The target is Enhancer of rudimentary homolog, from Batrachochytrium dendrobatidis.

Target sequence: MERQTRSWVEQGMKGTLKKDQHTILLLQAETTQRVWADFSTVEQAMEELISYFEHSLKEKAPNKLTLKYQIADFNRYIDTTPDIGCLVFDHETKSYVPHDKTWIKKQVFTMLRGIVVNK

Starting minibinder sequence: RPWSEEAAELLLGKGEDGAPISAEEREDFRRRLEESDDPAEVIREFVRRIRRALERLGYAASLR

In silico complex, binder last:
């Protein structure tokens, strides 16, 4: 039985990922366009980034019935995006910690770990 | 310099005049988190403050 917490991420936690850390994504897809979004967990924020990446792949190949990619394809997407960063809540310091593209790529790698994604 | 780095410095109150979130506000946030019977509400209030600051820095909210 998973345990619920009363924090902003009131859900059970398992594994090494800190799923209940509130996360704010900061994105600049173009020189003047800046967007942000917040999420209850790091995992949810990374899933949104993956969703943005997958959308970009679908736009490039709209007639394909399936979507195939590897972690290297995602990393190239992040590296070519003008800017990406995030603020992640740290329970120990009770403050937000900024993270850059390198950290983000590591999180997604951990989530996808050696997977060829075929959707 | 990456703007996300610059935004983080402004949001986290790196000692600049006109910083959107002051050191006093951040310390109050920490204190309220430790003392509150409802820490989720404290977080939600602080996130609203961050949201307002981001809007002044030119960020638009994204849909999911």
């Amino acid at each position: 039985m998973e345990r619920q917490t009363r924090s902003w991420v009131e859900q059970g936690m398992k594994g090494t990922l800190k799923k209940d850390q509130h996360t704010i994504l900061l994105l600049q897809a173009e020189t003047t366009q800046r967007v942000w979004a917040d999420f209850s967990t790091v995992e949810q924020a990374m899933e949104e980034l993956i969703s943005y990446f997958e959308h970009s792949l679908k736009e490039k190949a709209p007639n394909k019935l399936t979507l195939k990619y590897q972690i290297a394809d995602f990393n190239r997407y992040i590296d070519t995006t003008p800017d990406i960063g995030c603020l992640v809540f740290d329970h120990e310091t009770k403050s937000y910690v900024p993270h850059d593209k390198t950290w983000i790529k590591k999180q997604v790698f951990t989530m996808l770990r050696g997977i060829v994604v075929n959707k | 310099r990456p703007w996300s780095e610059e935004a983080a410095e402004l949001l986290l109150g790196k000692g600049e005049d006109g910083a959107p979130i002051s050191a006093e506000e951040r310390e109050d946030f920490r204190r309220r988190l430790e003392e509150s019977d409802d820490p989720a509400e404290v977080i939600r209030e602080f996130v609203r403050r961050i949201r307002r600051a981001l809007e002044r820095l030119g960020y638009a909210a994204s849909l999911r």

All structures and binding outcomes here are computed predictions, with no experimental measurements behind them.

## Round 1: R49K + A61Q

If R49K + A61Q goes ahead, the starting design is predicted to be outperformed as a binder. Position 49, in the binder's third helix, makes no steady target contact as arginine or lysine. Position 61, in its C-terminal loop, packs against target Trp36 both before and after. Glutamine offers more surface than alanine, but the contacts do not explain the gain. The variant becomes the parent sequence.

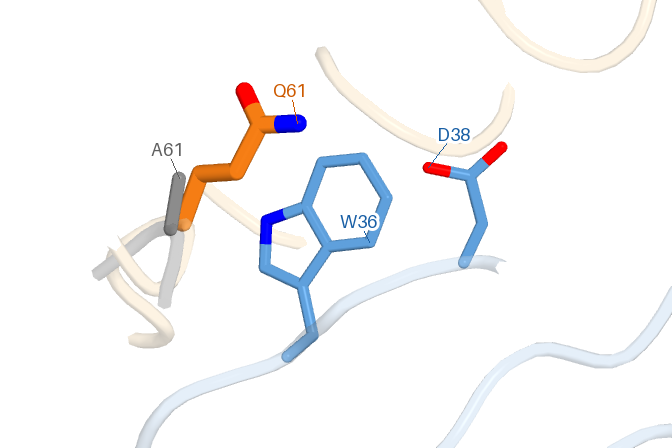
A61Q is shown near target Trp36 and Asp38, with the old side chain gray, the new one orange and target residues blue. Throughout, dashed lines are the polar contacts of just the one model drawn; only those that persist from model to model count as bonds in the text.

## Round 2: Y59F + Q61N

Think of Y59F + Q61N as a predicted downgrade to binding. Binder Tyr59, in the same loop, lies against target Leu26, Arg34, Val35 and Trp36. Phenylalanine, lacking the hydroxyl, keeps these contacts except for Val35. The shorter Asn61 still meets Trp36, and binder Leu63 gains contact with target Ala37. Either substitution could be responsible, and neither is kept.

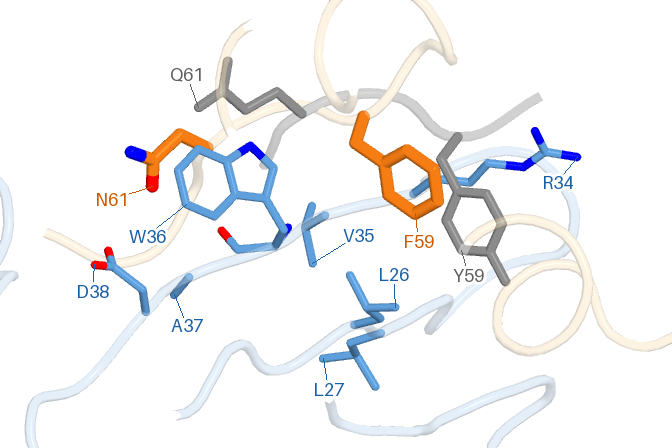
Y59F + Q61N is shown with target residues including Leu26, Arg34, Val35 and Trp36.

## Round 3: E34Y + A60I

For E34Y + A60I, the predicted call is greatly reduced binding. The variant yields no reliable bound structure, so only the old contacts can guide us. Binder Glu34, in the second helix, rests against target Lys94, and tyrosine removes its complementary charge. Binder Ala60 forms backbone hydrogen bonds with target Arg34 and Trp36, a close pairing that a bulky isoleucine might disturb. Both explanations are tentative, and the parent sequence stands.

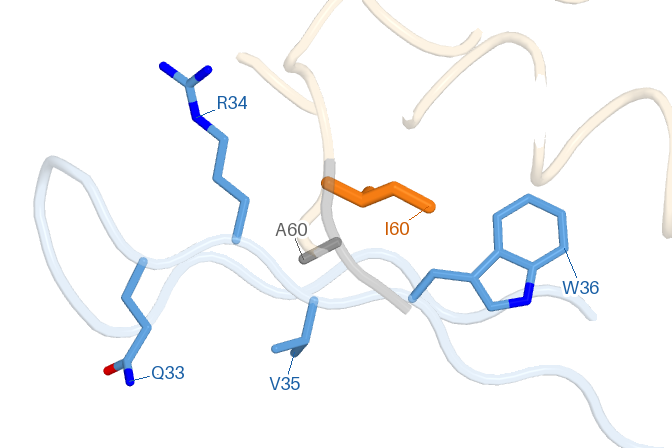
A60I is shown beside target Gln33, Arg34, Val35 and Trp36.

## Round 4: E34D + S62A

The E34D + S62A pair enhances predicted affinity for the target. Where binder Glu34 only packed against target Lys94, the shorter Asp34 forms a salt bridge with it. Binder Ala62 retains the serine's packing on target Val35 and its backbone hydrogen bond with Trp36, and a methyl group is a reasonable neighbor for valine. Better charge pairing and nonpolar packing may each contribute. Both substitutions are carried forward.

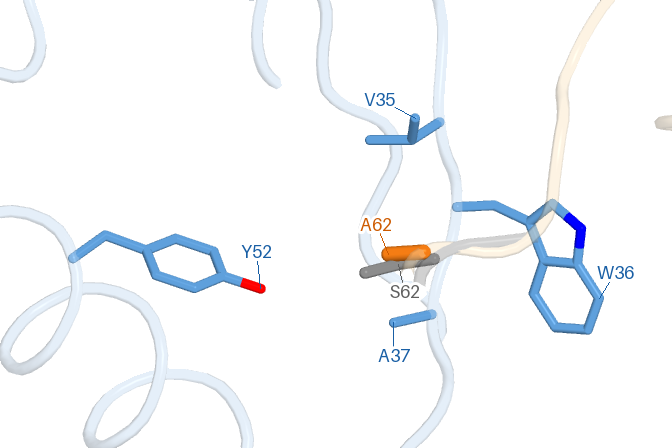
S62A is shown with target Val35, Trp36, Ala37 and Tyr52.

## Round 5: S4A + G58P

Swapping in S4A + G58P is expected to leave a much weaker binder. Ser4, in the binder's first helix, packs on target Leu26 and hydrogen-bonds to Asp83, whereas Ala4 packs on Gly85 instead. Binder Gly58 grazes target Arg34, and Pro58 has no steady contact.

The whole binder shifts. Its Trp3 gains target Leu26 and Leu27, and its Glu6 pairs with Arg34, but packing on target Ile24, Phe89 and Pro98 is lost. Proline may distort the turn out of the third helix, although its effect cannot be separated from that of losing the serine. The pair is discarded.

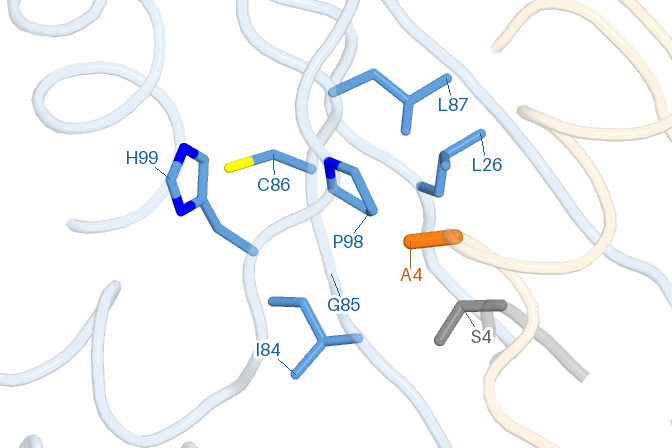
S4A is shown with target residues including Leu26, Gly85 and Leu87.

## Round 6: L12N + R26F

Binding is examined for the L12N + R26F variant, and the predicted result is a gain over the parent sequence. Leu12, in the binder's first helix, packs on target Tyr96 and Pro98. Asn12 packs on Ser95 and Tyr96, and its amide hydrogen-bonds to the Tyr96 backbone. In the second helix, Arg26 has no steady partner, while Phe26 packs on target Ser95.

Binder Glu5 and Ala8 now meet target Pro98, and binder Arg30 bonds to the Thr93 backbone. Binder Ser4 gives up Leu26 and Asp83, so those contacts appear dispensable in this arrangement. Both substitutions join the parent sequence.

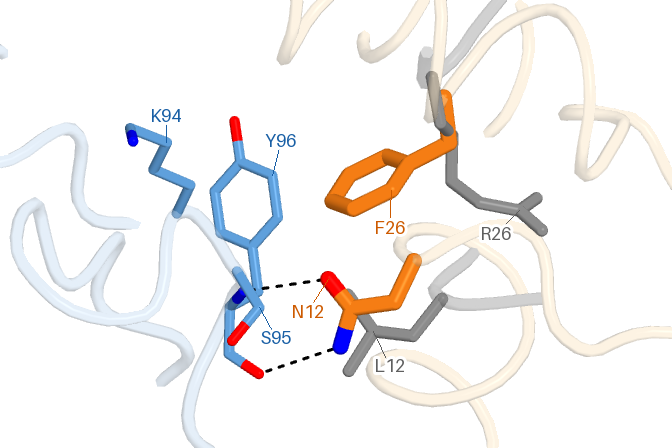
L12N + R26F is shown by target Lys94, Ser95 and Tyr96, with the old binder laid onto the new pose.

## Round 7: E5Q + L33P

If E5Q + L33P goes ahead, the parent sequence is predicted to be by far the better binder. Binder Gln5 only brushes target Pro98, on which Glu5 packed. Binder Leu33 lies against target Phe89 and Lys94, and Pro33 holds neither. Binder Phe26 picks up Phe89, but Arg30 loses its hydrogen bonds to the target backbone and Asp34 loses its salt bridge. Proline cannot donate a helical backbone hydrogen bond, so disruption of the second helix is a likely cause. Neither substitution is retained.

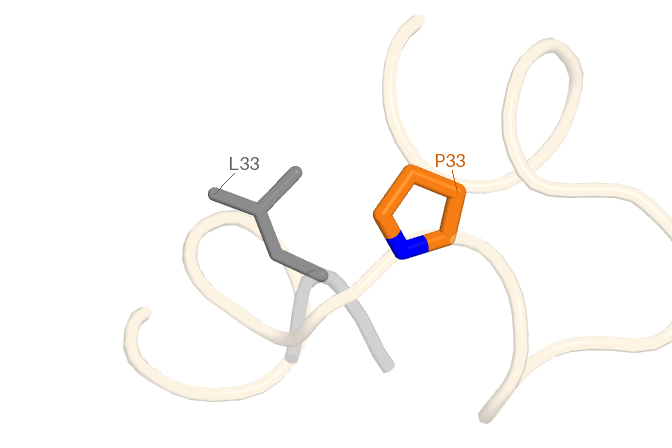
L33P is shown with the old binder laid onto the new pose and no target residue close enough to draw.

## Round 8: F26K

Think of F26K as a large downgrade to predicted binding. Binder Phe26 packs on target Ser95, whereas lysine only skims Lys94 and Ser95. Binder Arg30 also loses its bond to the Lys94 backbone, and Leu33 comes off target Phe89. This lone substitution shows that position 26 matters, perhaps because the flat ring steadies the second helix against the target. A positive charge near Lys94 may add to the cost. Phe26 stays.

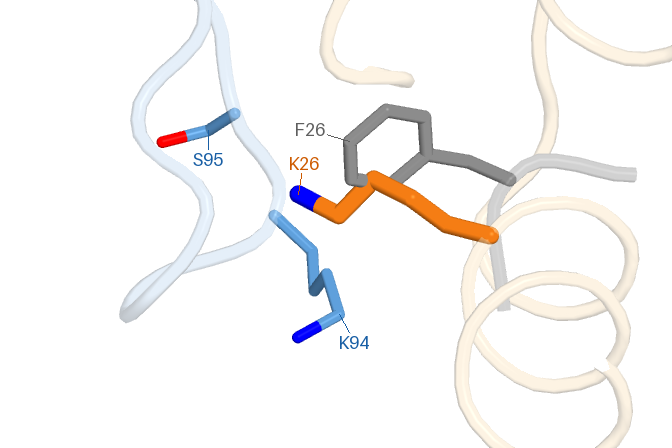
F26K is shown beside target Lys94 and Ser95.

## Round 9: L54M + Q61I

For L54M + Q61I, the predicted call is essentially unchanged binding. Leu54, in the binder's third helix, packs on target Ile24 and Trp36, and methionine keeps only Trp36. Binder Ile61 makes lighter contact with Trp36 than glutamine does. Methionine's nonpolar character may be enough to preserve the fit, although offsetting effects are possible. The parent sequence is unchanged.

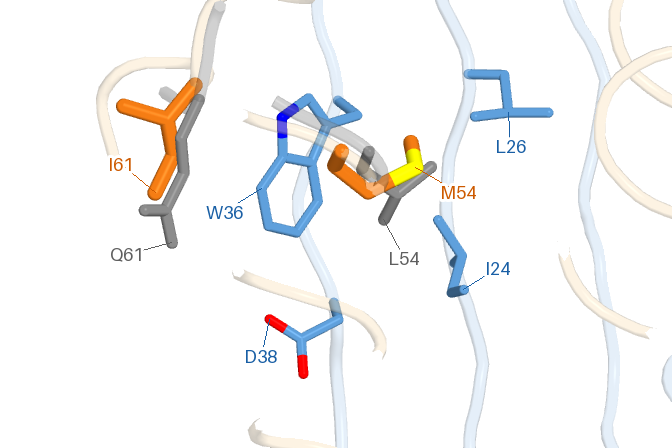
L54M + Q61I is shown with target Ile24, Leu26, Trp36 and Asp38.

## Round 10: L54K

The L54K substitution sharply reduces predicted affinity. Like methionine, lysine at this binder position keeps target Trp36 and loses Ile24, so that loss alone is an unlikely explanation. Lysine, however, brings a charge into a hydrophobic patch, where shedding its surrounding water is costly. Binder Ala60 also loses its backbone hydrogen bond with Trp36, suggesting that the disturbance reaches the C-terminal loop. Leu54 is retained.

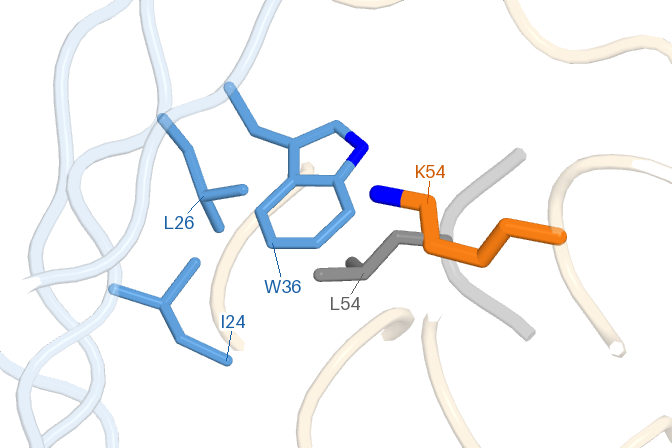
L54K is shown with target Ile24, Leu26 and Trp36.

## Round 11: F26Q + R51L

Swapping in F26Q + R51L is expected to weaken binding greatly. Binder Gln26 gives up the ring's packing on target Ser95 and only grazes Lys94. Arg51, in the binder's third helix, packs on target Trp36 and forms a salt bridge with Asp38, and leucine keeps only the packing. New contacts from this helix to target Trp8 and Val9 do not compensate. Round 8 makes the missing ring a plausible cause, leaving the value of the salt bridge uncertain. The pair is dropped.

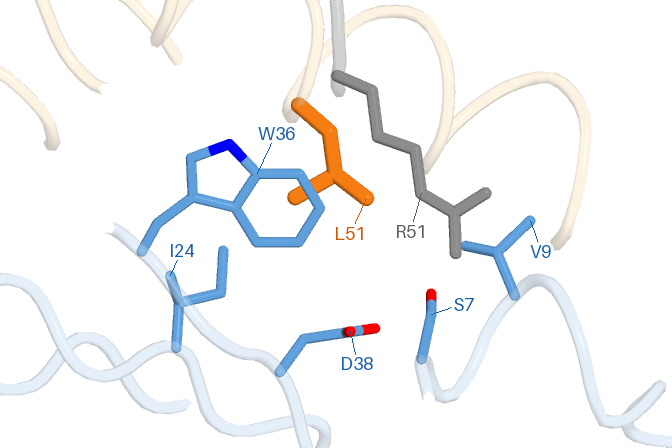
R51L is shown with target residues including Val9, Trp36 and Asp38, with the old binder laid onto the new pose.

## Round 12: A7L

Binding is examined for the A7L variant, and the predicted result is approximate parity with the parent sequence. Ala7, in the binder's first helix, scarcely reaches target Leu26 and Leu87, while leucine packs against both. The chemistry is well matched, yet added hydrophobic contact brings no clear benefit here. Ala7 remains.

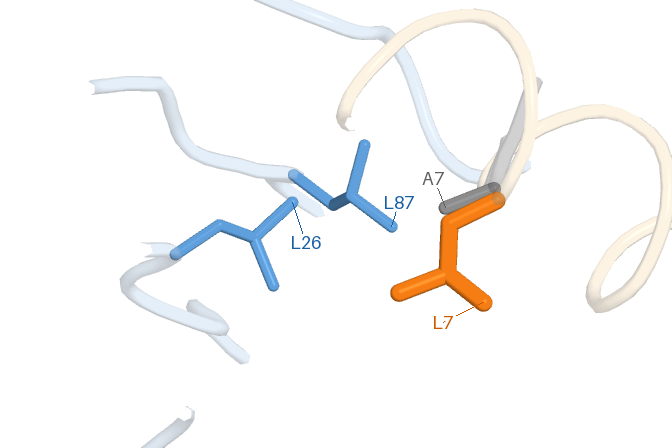
A7L is shown beside target Leu26 and Leu87.

## Round 13: A19E

If A19E goes ahead, the parent sequence is predicted to be outperformed. Position 19, in the loop between the binder's first and second helices, has no steady target contact as either residue. Binder Arg30 even loses its hydrogen bond to the target Thr93 backbone. The contacts do not account for the gain, which may reflect loop conformation or overall charge. Glu19 is carried forward.

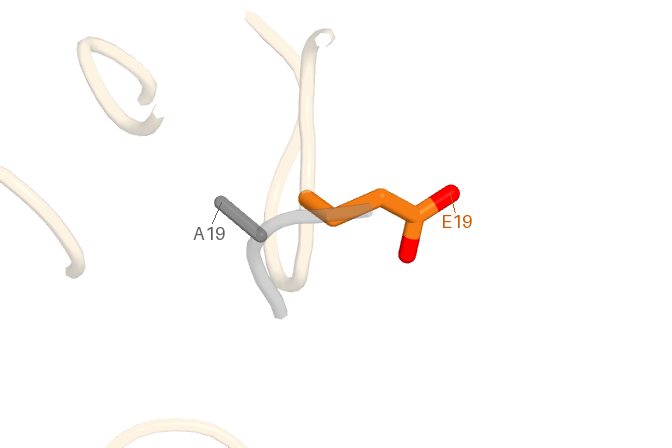
A19E is shown with no target residue close enough to draw.

## Round 14: L54K + A60L

Think of L54K + A60L as a severe predicted downgrade to binding. No trustworthy complex emerges. In the current parent sequence, Leu54 packs on target Leu26 and Trp36, while Ala60 packs on Gln33 and pairs with the backbone of Arg34 and Trp36. L54K is already damaging alone, so leucine's share is unknown. Both variants with a larger residue at position 60 lack a reliable pose, but each carries another substitution. This pair is discarded.

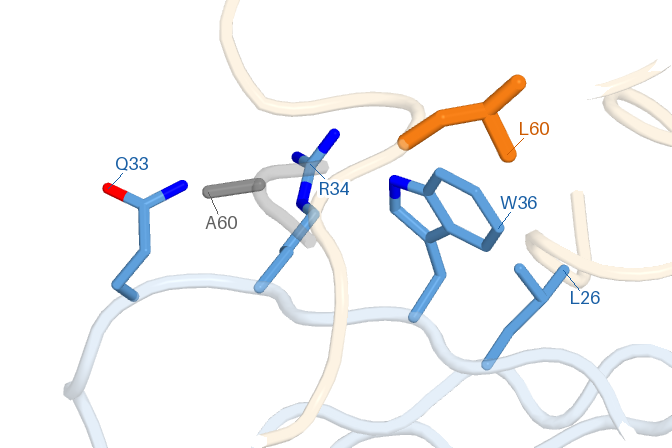
A60L is shown near target Leu26, Gln33, Arg34 and Trp36, with the variant laid onto the earlier design's pose.

## Round 15: E5V + R30W

For E5V + R30W, the predicted call is little or no change in binding. Binder Val5 packs on target Pro98 as glutamate does. Binder Trp30 loses the arginine's hydrogen bond to the target Lys94 backbone, but packs on both Lys94 and Phe89. Binder Phe26 gains target Lys94, Leu33 gains His91, and Asp34 forms a salt bridge with Lys19. The new contacts may simply balance the lost bond. The parent sequence stands.

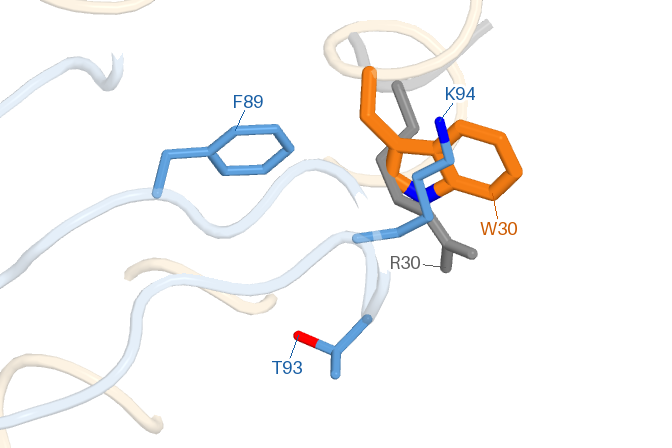
R30W is shown with target Phe89, Thr93 and Lys94.

## Round 16: F26Y + I43V

The F26Y + I43V pair greatly reduces predicted affinity. Binder Phe26 packs on target Ser95 and Tyr96, whereas Tyr26 instead hydrogen-bonds to the backbone of Lys94 and Ser95. Binder Phe29 also loses Tyr96. In the third helix, Val43 keeps the isoleucine's contact with target His22. The new hydroxyl may draw the ring away from useful packing, though the smaller valine could also contribute. Neither substitution is kept.

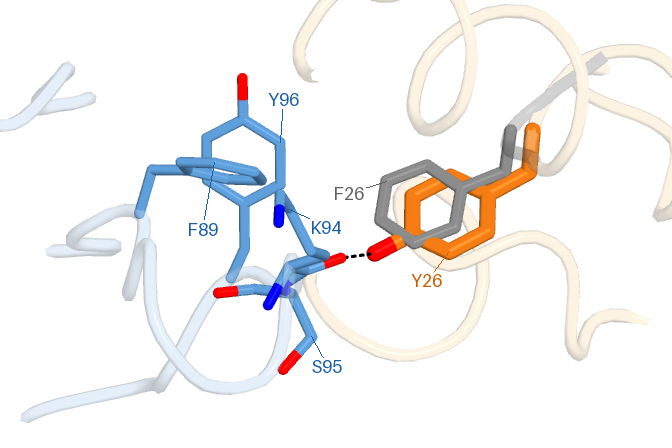
F26Y is shown with target Phe89, Lys94, Ser95 and Tyr96.

## The final design and what the target wants

The best design is the round 13 variant, carrying L12N + A19E + R26F + E34D + R49K + A61Q + S62A. It is predicted to bind far better than the starting design, with a confidently modelled interface.

Final sequence: RPWSEEAAELLNGKGEDGEPISAEEFEDFRRRLDESDDPAEVIREFVRKIRRALERLGYAQALR

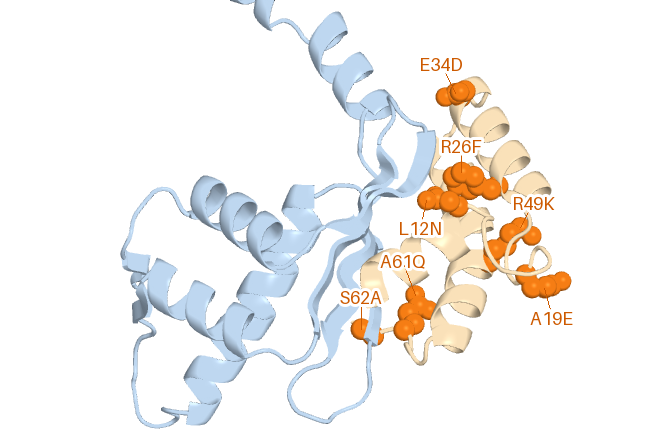
The final complex is shown with the target pale blue, the binder pale orange and side chains that differ from the start as orange spheres.

The predictions favor nonpolar cover over target Ile24, Leu26 and Trp36, supplied by binder Val47, Ile50 and Leu54, with methionine apparently tolerated at 54. Alongside, they favor a C-terminal loop that pairs with the backbone of target Arg34 and Trp36 through binder Ala60 and Ala62. Binder Tyr59 packs along this stretch and, in the final model, hydrogen-bonds to target Asp83.

Around target Phe89 and Lys94 through Tyr96, the favored binder has hydrophobic Leu11, Phe29, Leu33 and Phe46, together with phenylalanine at 26, where every replacement tried belongs to a much poorer variant. Well-placed polar groups complete the site: binder Asn12 and Arg30 bond to the target backbone, and Asp34 pairs with Lys94.

The clearest things to avoid, each tested alone, are lysine at binder position 26 and lysine at 54. Proline at 33 or 58 and bulk at 60 also warrant caution, though they appear only in paired substitutions. Extra hydrophobic contact, as at position 7, does not by itself improve predicted binding.